The target is a nucleotidyltransferase domain-containing protein from Bacteroidales, and the binder is a nanobody. In both, residues are numbered sequentially along the chain shown.

Target sequence: MRHQQVINQIRQLLKRVVPEAEVILYGSQARGDAQNESDIDLLILINDKVLTPEYEHTIIRALYELEVASGVIISPIIMSHQQWNNRPFHTPFSINIMNEGVIL

Starting nanobody, the first parent sequence: QVQLQESGGGLVQAGGSLRLSCAASGTIIQFQPMGWYRQAPGKQREWVAGITSTGYTEYADFVKGRFTISRDNAKNTVFLQMNSLKPEDTAVYYCNRGAYGTPRRRGPWGKGTQVTVSS

Predicted starting complex, target first:
Amino acid sequence: MRHQQVINQIRQLLKRVVPEAEVILYGSQARGDAQNESDIDLLILINDKVLTPEYEHTIIRALYELEVASGVIISPIIMSHQQWNNRPFHTPFSINIMNEGVIL
Amino acid sequence: QVQLQESGGGLVQAGGSLRLSCAASGTIIQFQPMGWYRQAPGKQREWVAGITSTGYTEYADFVKGRFTISRDNAKNTVFLQMNSLKPEDTAVYYCNRGAYGTPRRRGPWGKGTQVTVSS
Repeated sequence: MRHQQVINQIRQLLKRVVPEAEVILYGSQARGDAQNESDIDLLILINDKVLTPEYEHTIIRALYELEVASGVIISPIIMSHQQWNNRPFHTPFSINIMNEGVIL
Repeated sequence: QVQLQESGGGLVQAGGSLRLSCAASGTIIQFQPMGWYRQAPGKQREWVAGITSTGYTEYADFVKGRFTISRDNAKNTVFLQMNSLKPEDTAVYYCNRGAYGTPRRRGPWGKGTQVTVSS
């Protein structure tokens, strides 16, 4: 898995910032076909019923600072478990997560 | 798998306004942080403004309250309202993923939309 050191840093960071969140790695990093310039794609599921802009900003800003330090692009998607569970099934995104997602 | 199409550019006199649009296709764009970037002739592409999926906004210092980023998640569209335009704002404007910072993403980039501000 390319960028394993950065992925480990993401795991540690998110345990501090959002300790109850479920963090799912997906995309080329999870499939194992990542190139050196490939993004690290993350789905972050929080336990709160509502994702506030301030809470979202806090998480994204922390990940952005790691992106700057590492030089690796980190592409987060953040939603509640409720949002994830209520979305339409059978979208390409949902199918990719279900088939290839790796819990961090 | 995301396709981005910028529009709304044009020729405008200093002090004028333009509204740029970014149409996105893809099932997850409404959940992603998005940004506007620009590239003037002979310069590197630079970040202009960003917006998170919930609507939290950030701006580069050089906009100084002149630009407003917004989004309509139901239509997968991001906007940039540009007021009090200056000749220094002349550039090709692009949208892409990323609400913050330096444009490190290698692509794909759209064709962009040209903004030309005459004095």

Every structure and every outcome described here comes from computation, not from a laboratory measurement.

What happens when three mutations arrive together, Glu58→Arg in CDR2 with Thr102→Asp and Arg104→Lys in CDR3? Predicted affinity stays about level, so the parent sequence is kept. None of the three original side chains does much: Glu58 lies near the target's His57, Thr102 near Tyr64, and Arg104 near Glu67 and Ile73, all only lightly. Arg58 and Lys104 are just as marginal. Asp102 comes close to the target's Glu67, and two negative charges should repel, which may offset small gains elsewhere.

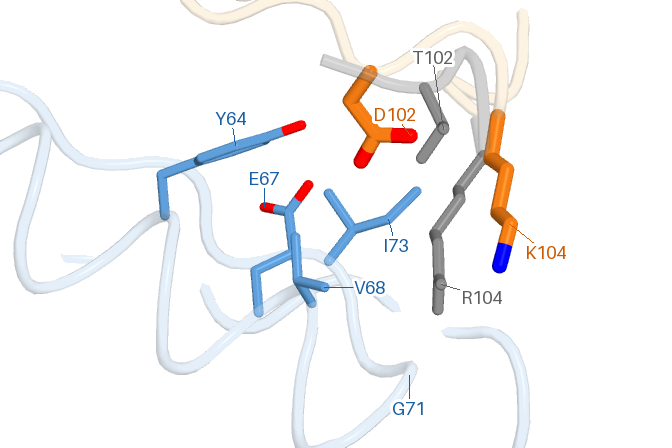
Close-up of Thr102→Asp and Arg104→Lys, with old side chains gray, new ones orange and target residues, including Tyr64, Glu67 and Ile73, blue. In every panel, a dashed line is a polar contact in that particular model; a bond that most other predictions lack is treated as absent in the text.

Thr54 sits in CDR2. How does the design respond to Thr54→Ser, which trims one methyl group but keeps the hydroxyl? There is no real change by the score, and the parent sequence stands. Thr54 packs against the target's Leu51, Pro53 and Glu56, and hydrogen-bonds to Glu56 through both backbone and side chain. Ser54 keeps both hydrogen bonds but packs only on Pro53. The preserved polar contacts probably explain the tie.

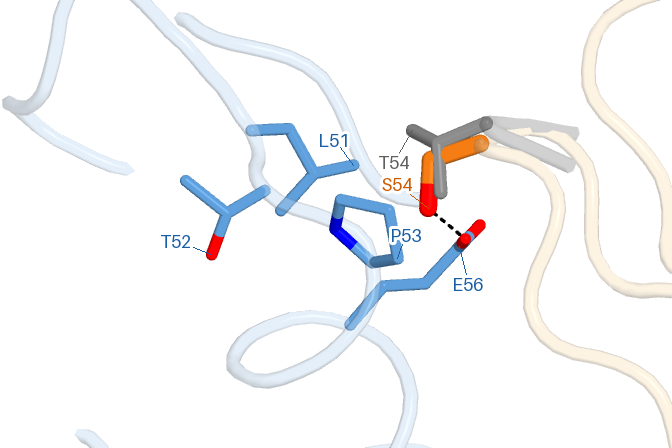
Close-up of Thr54→Ser beside the target's Leu51, Thr52, Pro53 and Glu56.

In CDR3, what does Arg105→Asn do, replacing a charged side chain with a shorter, neutral one? It is predicted to leave binding about where it was, and it is not carried forward. Arg105 forms a salt bridge with the target's Asp39 and packs on Ile73; Asn105 loses the bridge and only grazes Ile73. Meanwhile the binder's Arg106 gains a salt bridge with the target's Glu67, which may compensate.

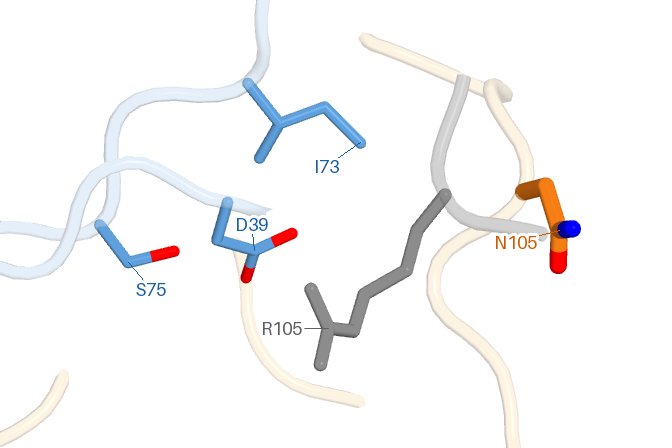
Close-up of Arg105→Asn with the target's Asp39, Ile73 and Ser75.

Next, one mutation in each loop: Gln32→Gly in CDR1, Ser53→Ile in CDR2 and Arg97→Lys in CDR3. Where does the design end up? This round is predicted to weaken binding, and the parent sequence stays. Gln32 packs on the target's Ile77, which Gly32 scarcely reaches. Ser53 hydrogen-bonds to Glu56 through side chain and backbone; Ile53 keeps only the backbone bond. Arg97 bridges Asp39 and Asp41, Lys97 only Asp39, and Arg105 loses its own bridge to Asp39. Lost polar and charged contacts are a plausible cause, though the three mutations can't be separated.

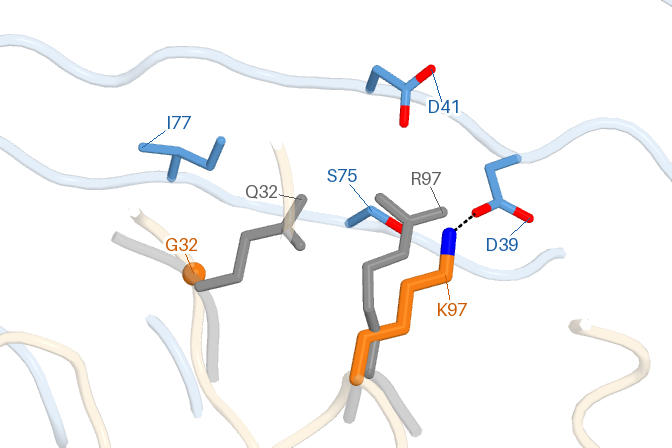
Close-up of Arg97→Lys and Gln32→Gly near the target's Asp39, Asp41, Ser75 and Ile77.

Gly101 is a CDR3 residue with no side chain. Is Gly101→Met, which adds a long, flexible one, a gain, a loss or neither? It is inferior by the score and is dropped. Gly101 only skims the target's Tyr64, whereas Met101 packs on it properly. Even so, Arg97 loses its salt bridge with Asp39. Perhaps the added bulk disturbs the loop, costing more than the new contact brings.

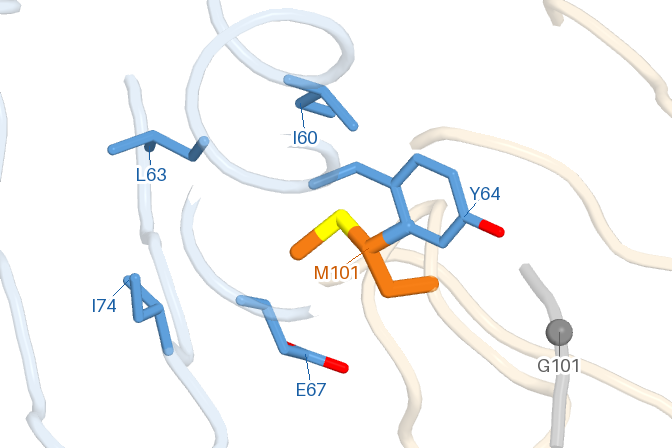
Close-up of Gly101→Met, the old binder laid onto the new pose, with the target's Ile60, Tyr64 and Glu67 among the residues drawn.

How does the design fare with two CDR1 mutations, Ile28→Thr and Phe31→Tyr, plus Tyr56→Lys in CDR2? Predicted affinity falls, and the parent sequence remains. Ile28 packs on the target's Ile77 and Phe93, but Thr28 makes no steady contact. Tyr31 still packs on Met79 and adds Gln83. Tyr56 packs on Pro53 and His57 and hydrogen-bonds to His57; Lys56 keeps only the packing on His57. Less hydrophobic and aromatic contact may be to blame, but the round can't say which mutation matters most.

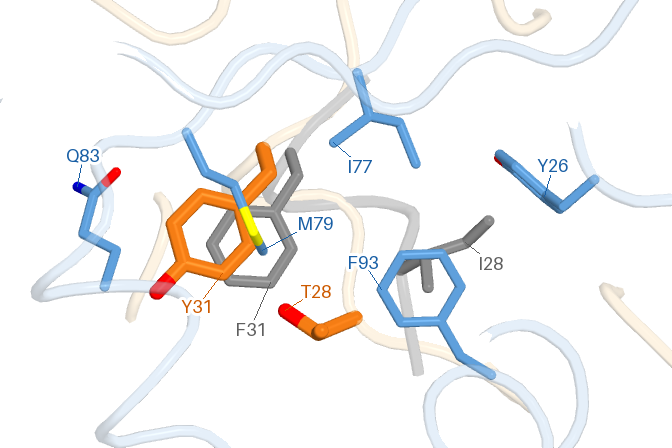
Close-up of Phe31→Tyr and Ile28→Thr with the target's Ile77, Met79, Gln83 and Phe93 among the residues drawn.

What follows from Gln32→Met in CDR1 combined with Thr54→Tyr and Tyr56→Ala in CDR2? The combination is predicted to diminish binding sharply, and nothing is carried forward. In the parent sequence these positions touch the target's Ile77, Glu56 and His57, among others. With the mutations, the model no longer settles on a trustworthy placement of the binder, so the new contacts can't be read and can't explain the drop.

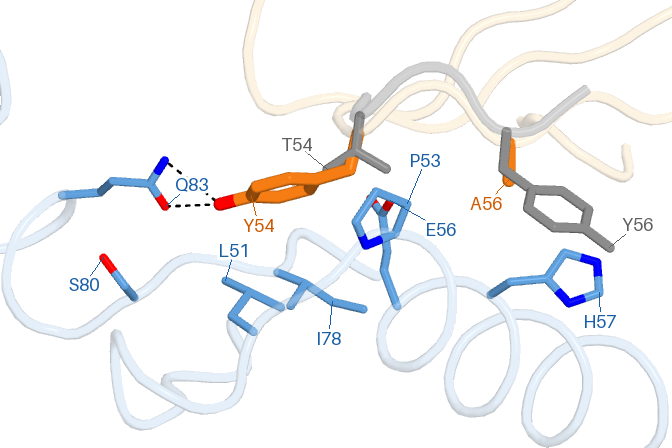
Close-up of Thr54→Tyr and Tyr56→Ala with the target's Leu51, Pro53, Glu56 and His57 among the residues drawn.

Consider Phe31→Leu in CDR1 with Thr102→Gly and Arg106→Lys in CDR3. Which way does the score move? Upward: the trio is predicted to strengthen binding, and all three mutations join the parent sequence. Phe31 packs on the target's Met79, while Leu31 packs on Ile77, Met79 and Phe93. Gly102 still makes only light contact, and Lys106 packs on Glu37 as Arg106 did. The binder's Pro103 also gains packing on Glu67 and Gly71. Wider hydrophobic contact may help, but no single mutation earns the credit.

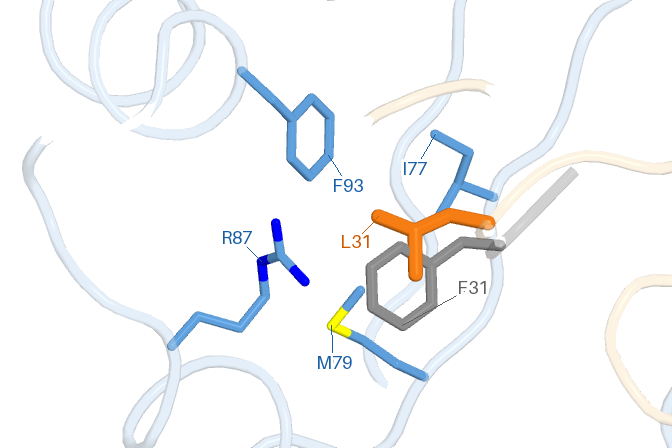
Close-up of Phe31→Leu with the target's Ile77, Met79, Arg87 and Phe93.

Pro103 lies in CDR3. What does Pro103→Leu do to the updated parent sequence, given that it swaps a rigid hydrophobic residue for a flexible one? Predicted affinity falls steeply, and the mutation is rejected. Pro103 packs on the target's Glu67, Gly71 and Ile73; Leu103 finds no steady partner. Since both residues are hydrophobic, the loss probably reflects a shifted loop more than unsuitable polarity.

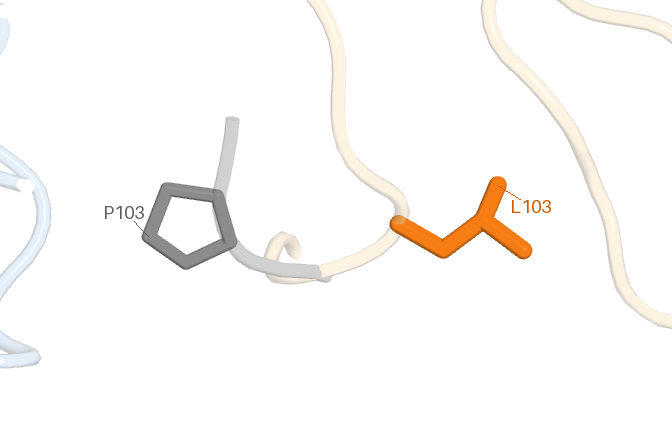
Close-up of Pro103→Leu, the old binder laid onto the new pose, with no target residue close enough to be drawn.

What is the effect of Thr54→Lys in CDR2 together with Gly101→Ser and Pro103→Arg in CDR3? The result is far inferior by the score, so the parent sequence is unchanged. Lys54 keeps its packing and backbone hydrogen bond but loses the side-chain hydrogen bond to the target's Glu56. Ser101 retains the backbone hydrogen bond to Tyr64 that Gly101 makes. Arg103 gives up Pro103's packing for a backbone hydrogen bond to Tyr64. Replacing a hydrophobic contact with a charged side chain may hurt, but the round doesn't isolate it.

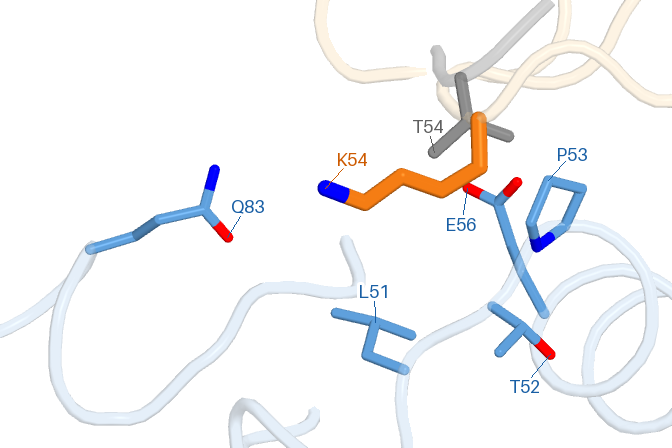
Close-up of Thr54→Lys with the target's Leu51, Pro53, Glu56 and Gln83 among the residues drawn.

Now two large aromatics and a proline: Gln32→Tyr in CDR1, Glu58→Trp in CDR2 and Arg105→Pro in CDR3. Do they help, harm or cancel out? Together they are predicted to weaken binding greatly, and none is kept. Tyr32 still packs on the target's Ile77, and Trp58 gains packing on His57. Against that, Pro105 cannot make Arg105's salt bridge with Asp39, and Tyr56 loses its hydrogen bond to His57. The missing charge is one likely contributor.

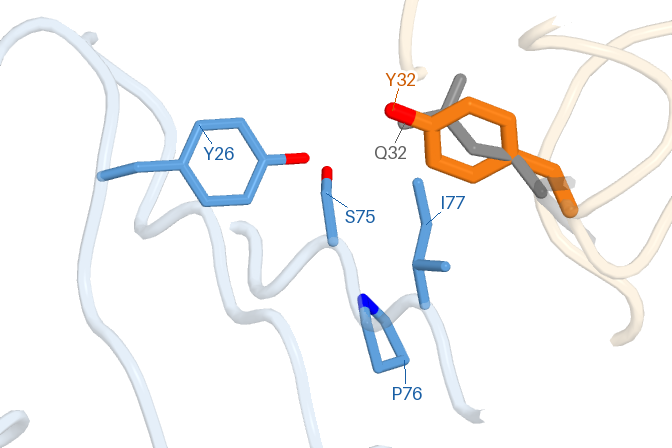
Close-up of Gln32→Tyr with the target's Tyr26, Ser75, Pro76 and Ile77.

How does the parent sequence take Thr54→Trp and Gly55→Ala in CDR2 alongside Arg105→Ile in CDR3? Badly: predicted affinity drops by a wide margin, and the mutations are discarded. Trp54 keeps Thr54's packing and adds the target's Gln83, but loses the side-chain hydrogen bond to Glu56. Ala55 makes no steady contact, where Gly55 had only a faint one. Ile105 loses both the bridge to Asp39 and the packing on Ile73. Extra aromatic surface apparently doesn't repay the lost polar and charged contacts.

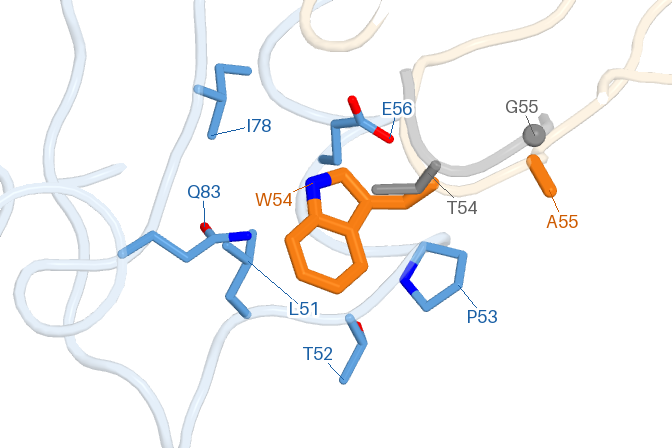
Close-up of Thr54→Trp and Gly55→Ala with the target's Leu51, Pro53, Glu56 and Gln83 among the residues drawn.

Three CDR3 mutations come next: Tyr100→Asn, Pro103→Ser and Lys106→Arg. What is their combined effect? They are predicted to diminish binding, so the parent sequence holds. Tyr100 packs on the target's His57, Ile60, Arg61 and Tyr64 and hydrogen-bonds to His57; Asn100 packs only on Tyr64. Ser103 loses Pro103's contacts. Arg106 actually gains a hydrogen bond to the backbone of Glu37 and packing on Ile73. Losing an aromatic ring and a hydrophobic residue plausibly outweighs that.

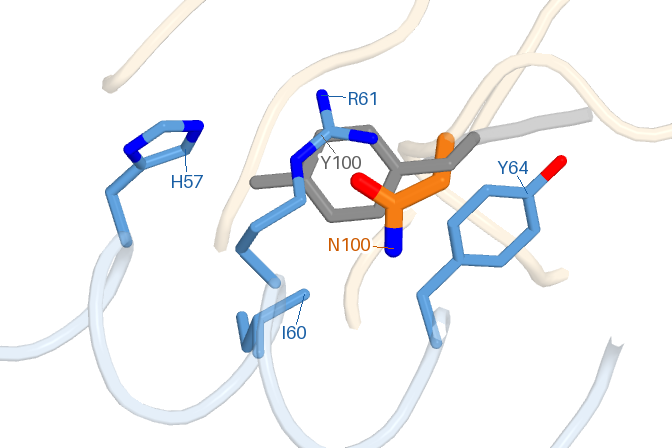
Close-up of Tyr100→Asn with the target's His57, Ile60, Arg61 and Tyr64.

What if Leu31→Phe in CDR1 is joined by Ala99→Met and Pro103→Leu in CDR3? This set is superior by the score, and all three mutations enter the parent sequence, returning position 31 to its original Phe. Phe31 packs on the target's Ile77 and Met79, giving up Phe93. Met99 packs on Ile60, where Ala99 touches nothing steadily. Leu103 now packs on Glu67, Gly71, Val72 and Ile73, unlike when it was introduced alone. Added hydrophobic contact is a reasonable explanation, but which partner lets Leu103 fit remains unknown.

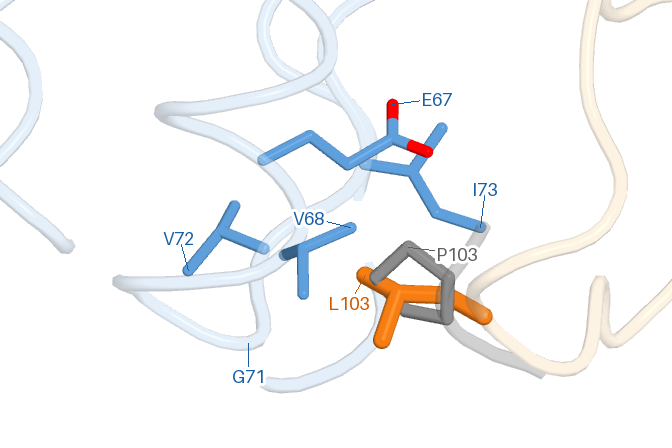
Close-up of Pro103→Leu with the target's Glu67, Gly71, Val72 and Ile73 among the residues drawn.

Does it matter if CDR1 carries Gln32→Ile, a polar side chain exchanged for a hydrophobic one? It does: the mutation is predicted to weaken binding, and Gln32 stays. Ile32 packs on the target's Ile77 just as Gln32 does, so the contacts at this position don't explain the fall. Losses appear elsewhere, including Arg97's salt bridge with Asp39 and Gly102's backbone hydrogen bond to Tyr64.

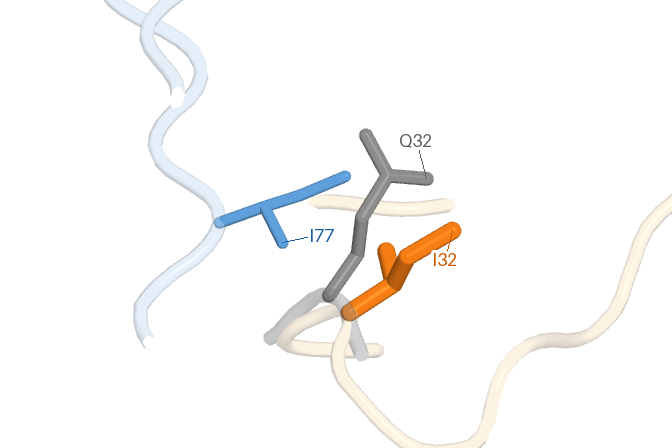
Close-up of Gln32→Ile with the target's Ile77.

And Arg104→Ile in CDR3, which exchanges a long charged side chain for a shorter hydrophobic one? Predicted affinity rises, and Ile104 is adopted. Arg104 only brushes the target's Ile73, and Ile104 makes no steady contact at all. The contacts therefore leave the gain unexplained.

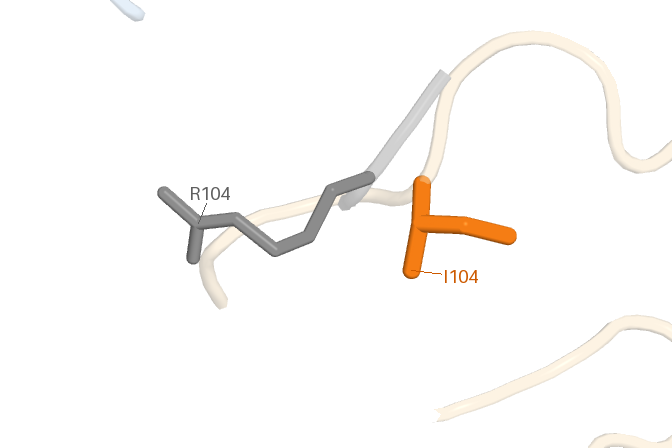
Close-up of Arg104→Ile, with no target residue close enough to be drawn.

That last parent sequence is the best design overall, predicted to bind far more strongly than the starting one. It differs by Ala99→Met, Thr102→Gly, Pro103→Leu, Arg104→Ile and Arg106→Lys.

Best design: QVQLQESGGGLVQAGGSLRLSCAASGTIIQFQPMGWYRQAPGKQREWVAGITSTGYTEYADFVKGRFTISRDNAKNTVFLQMNSLKPEDTAVYYCNRGMYGGLIRKGPWGKGTQVTVSS

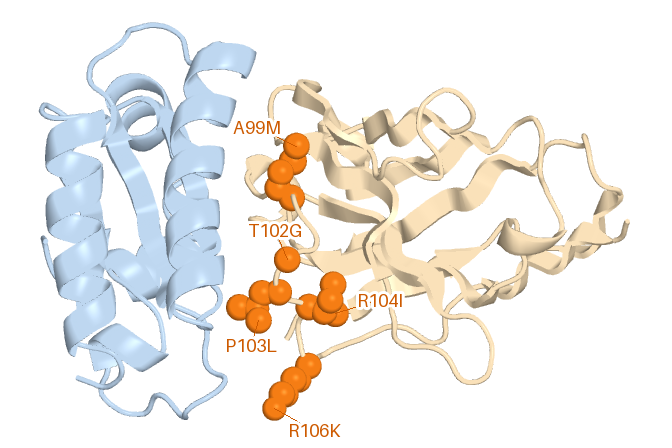
The whole final complex, target pale blue and binder pale orange, with the side chains that differ from the start as orange spheres.

So what does this target want from a binder? In CDR2, the predictions favor small hydroxyl side chains at 53 and 54, facing the target's Glu56. Ser54 does as well as Thr54, while Lys, Tyr and Trp there appear only in rounds that fail badly. Tyr56 suits Pro53 and His57; Lys and Ala occur only in losing combinations.

In CDR1, they favor hydrophobic residues at 28 and 31, near Ile77 and Met79. Phe31 and Leu31 both feature in successful designs. Gln32 is best left alone: Ile loses by itself, and Gly, Met and Tyr lose in company.

In CDR3, Arg97 and Arg105 offer positive charge to Asp39. Arg105 isn't strictly essential, since Asn105 alone is neutral, but Pro and Ile there accompany large losses. Tyr100 supplies an aromatic ring and a hydrogen bond near His57 and Tyr64. Gly101 should stay small, as Met101 shows.

Position 103 prefers a hydrophobic residue against Glu67, Gly71 and Ile73, but context decides: Leu103 fails alone and succeeds alongside Phe31 and Met99. Met99 itself adds packing on Ile60, though its separate value is untested. Ile104 helps for reasons the contacts don't reveal.

Above all, the predictions advise against trading established hydrogen bonds or salt bridges for bulk, and against judging a mutation by its new contacts alone.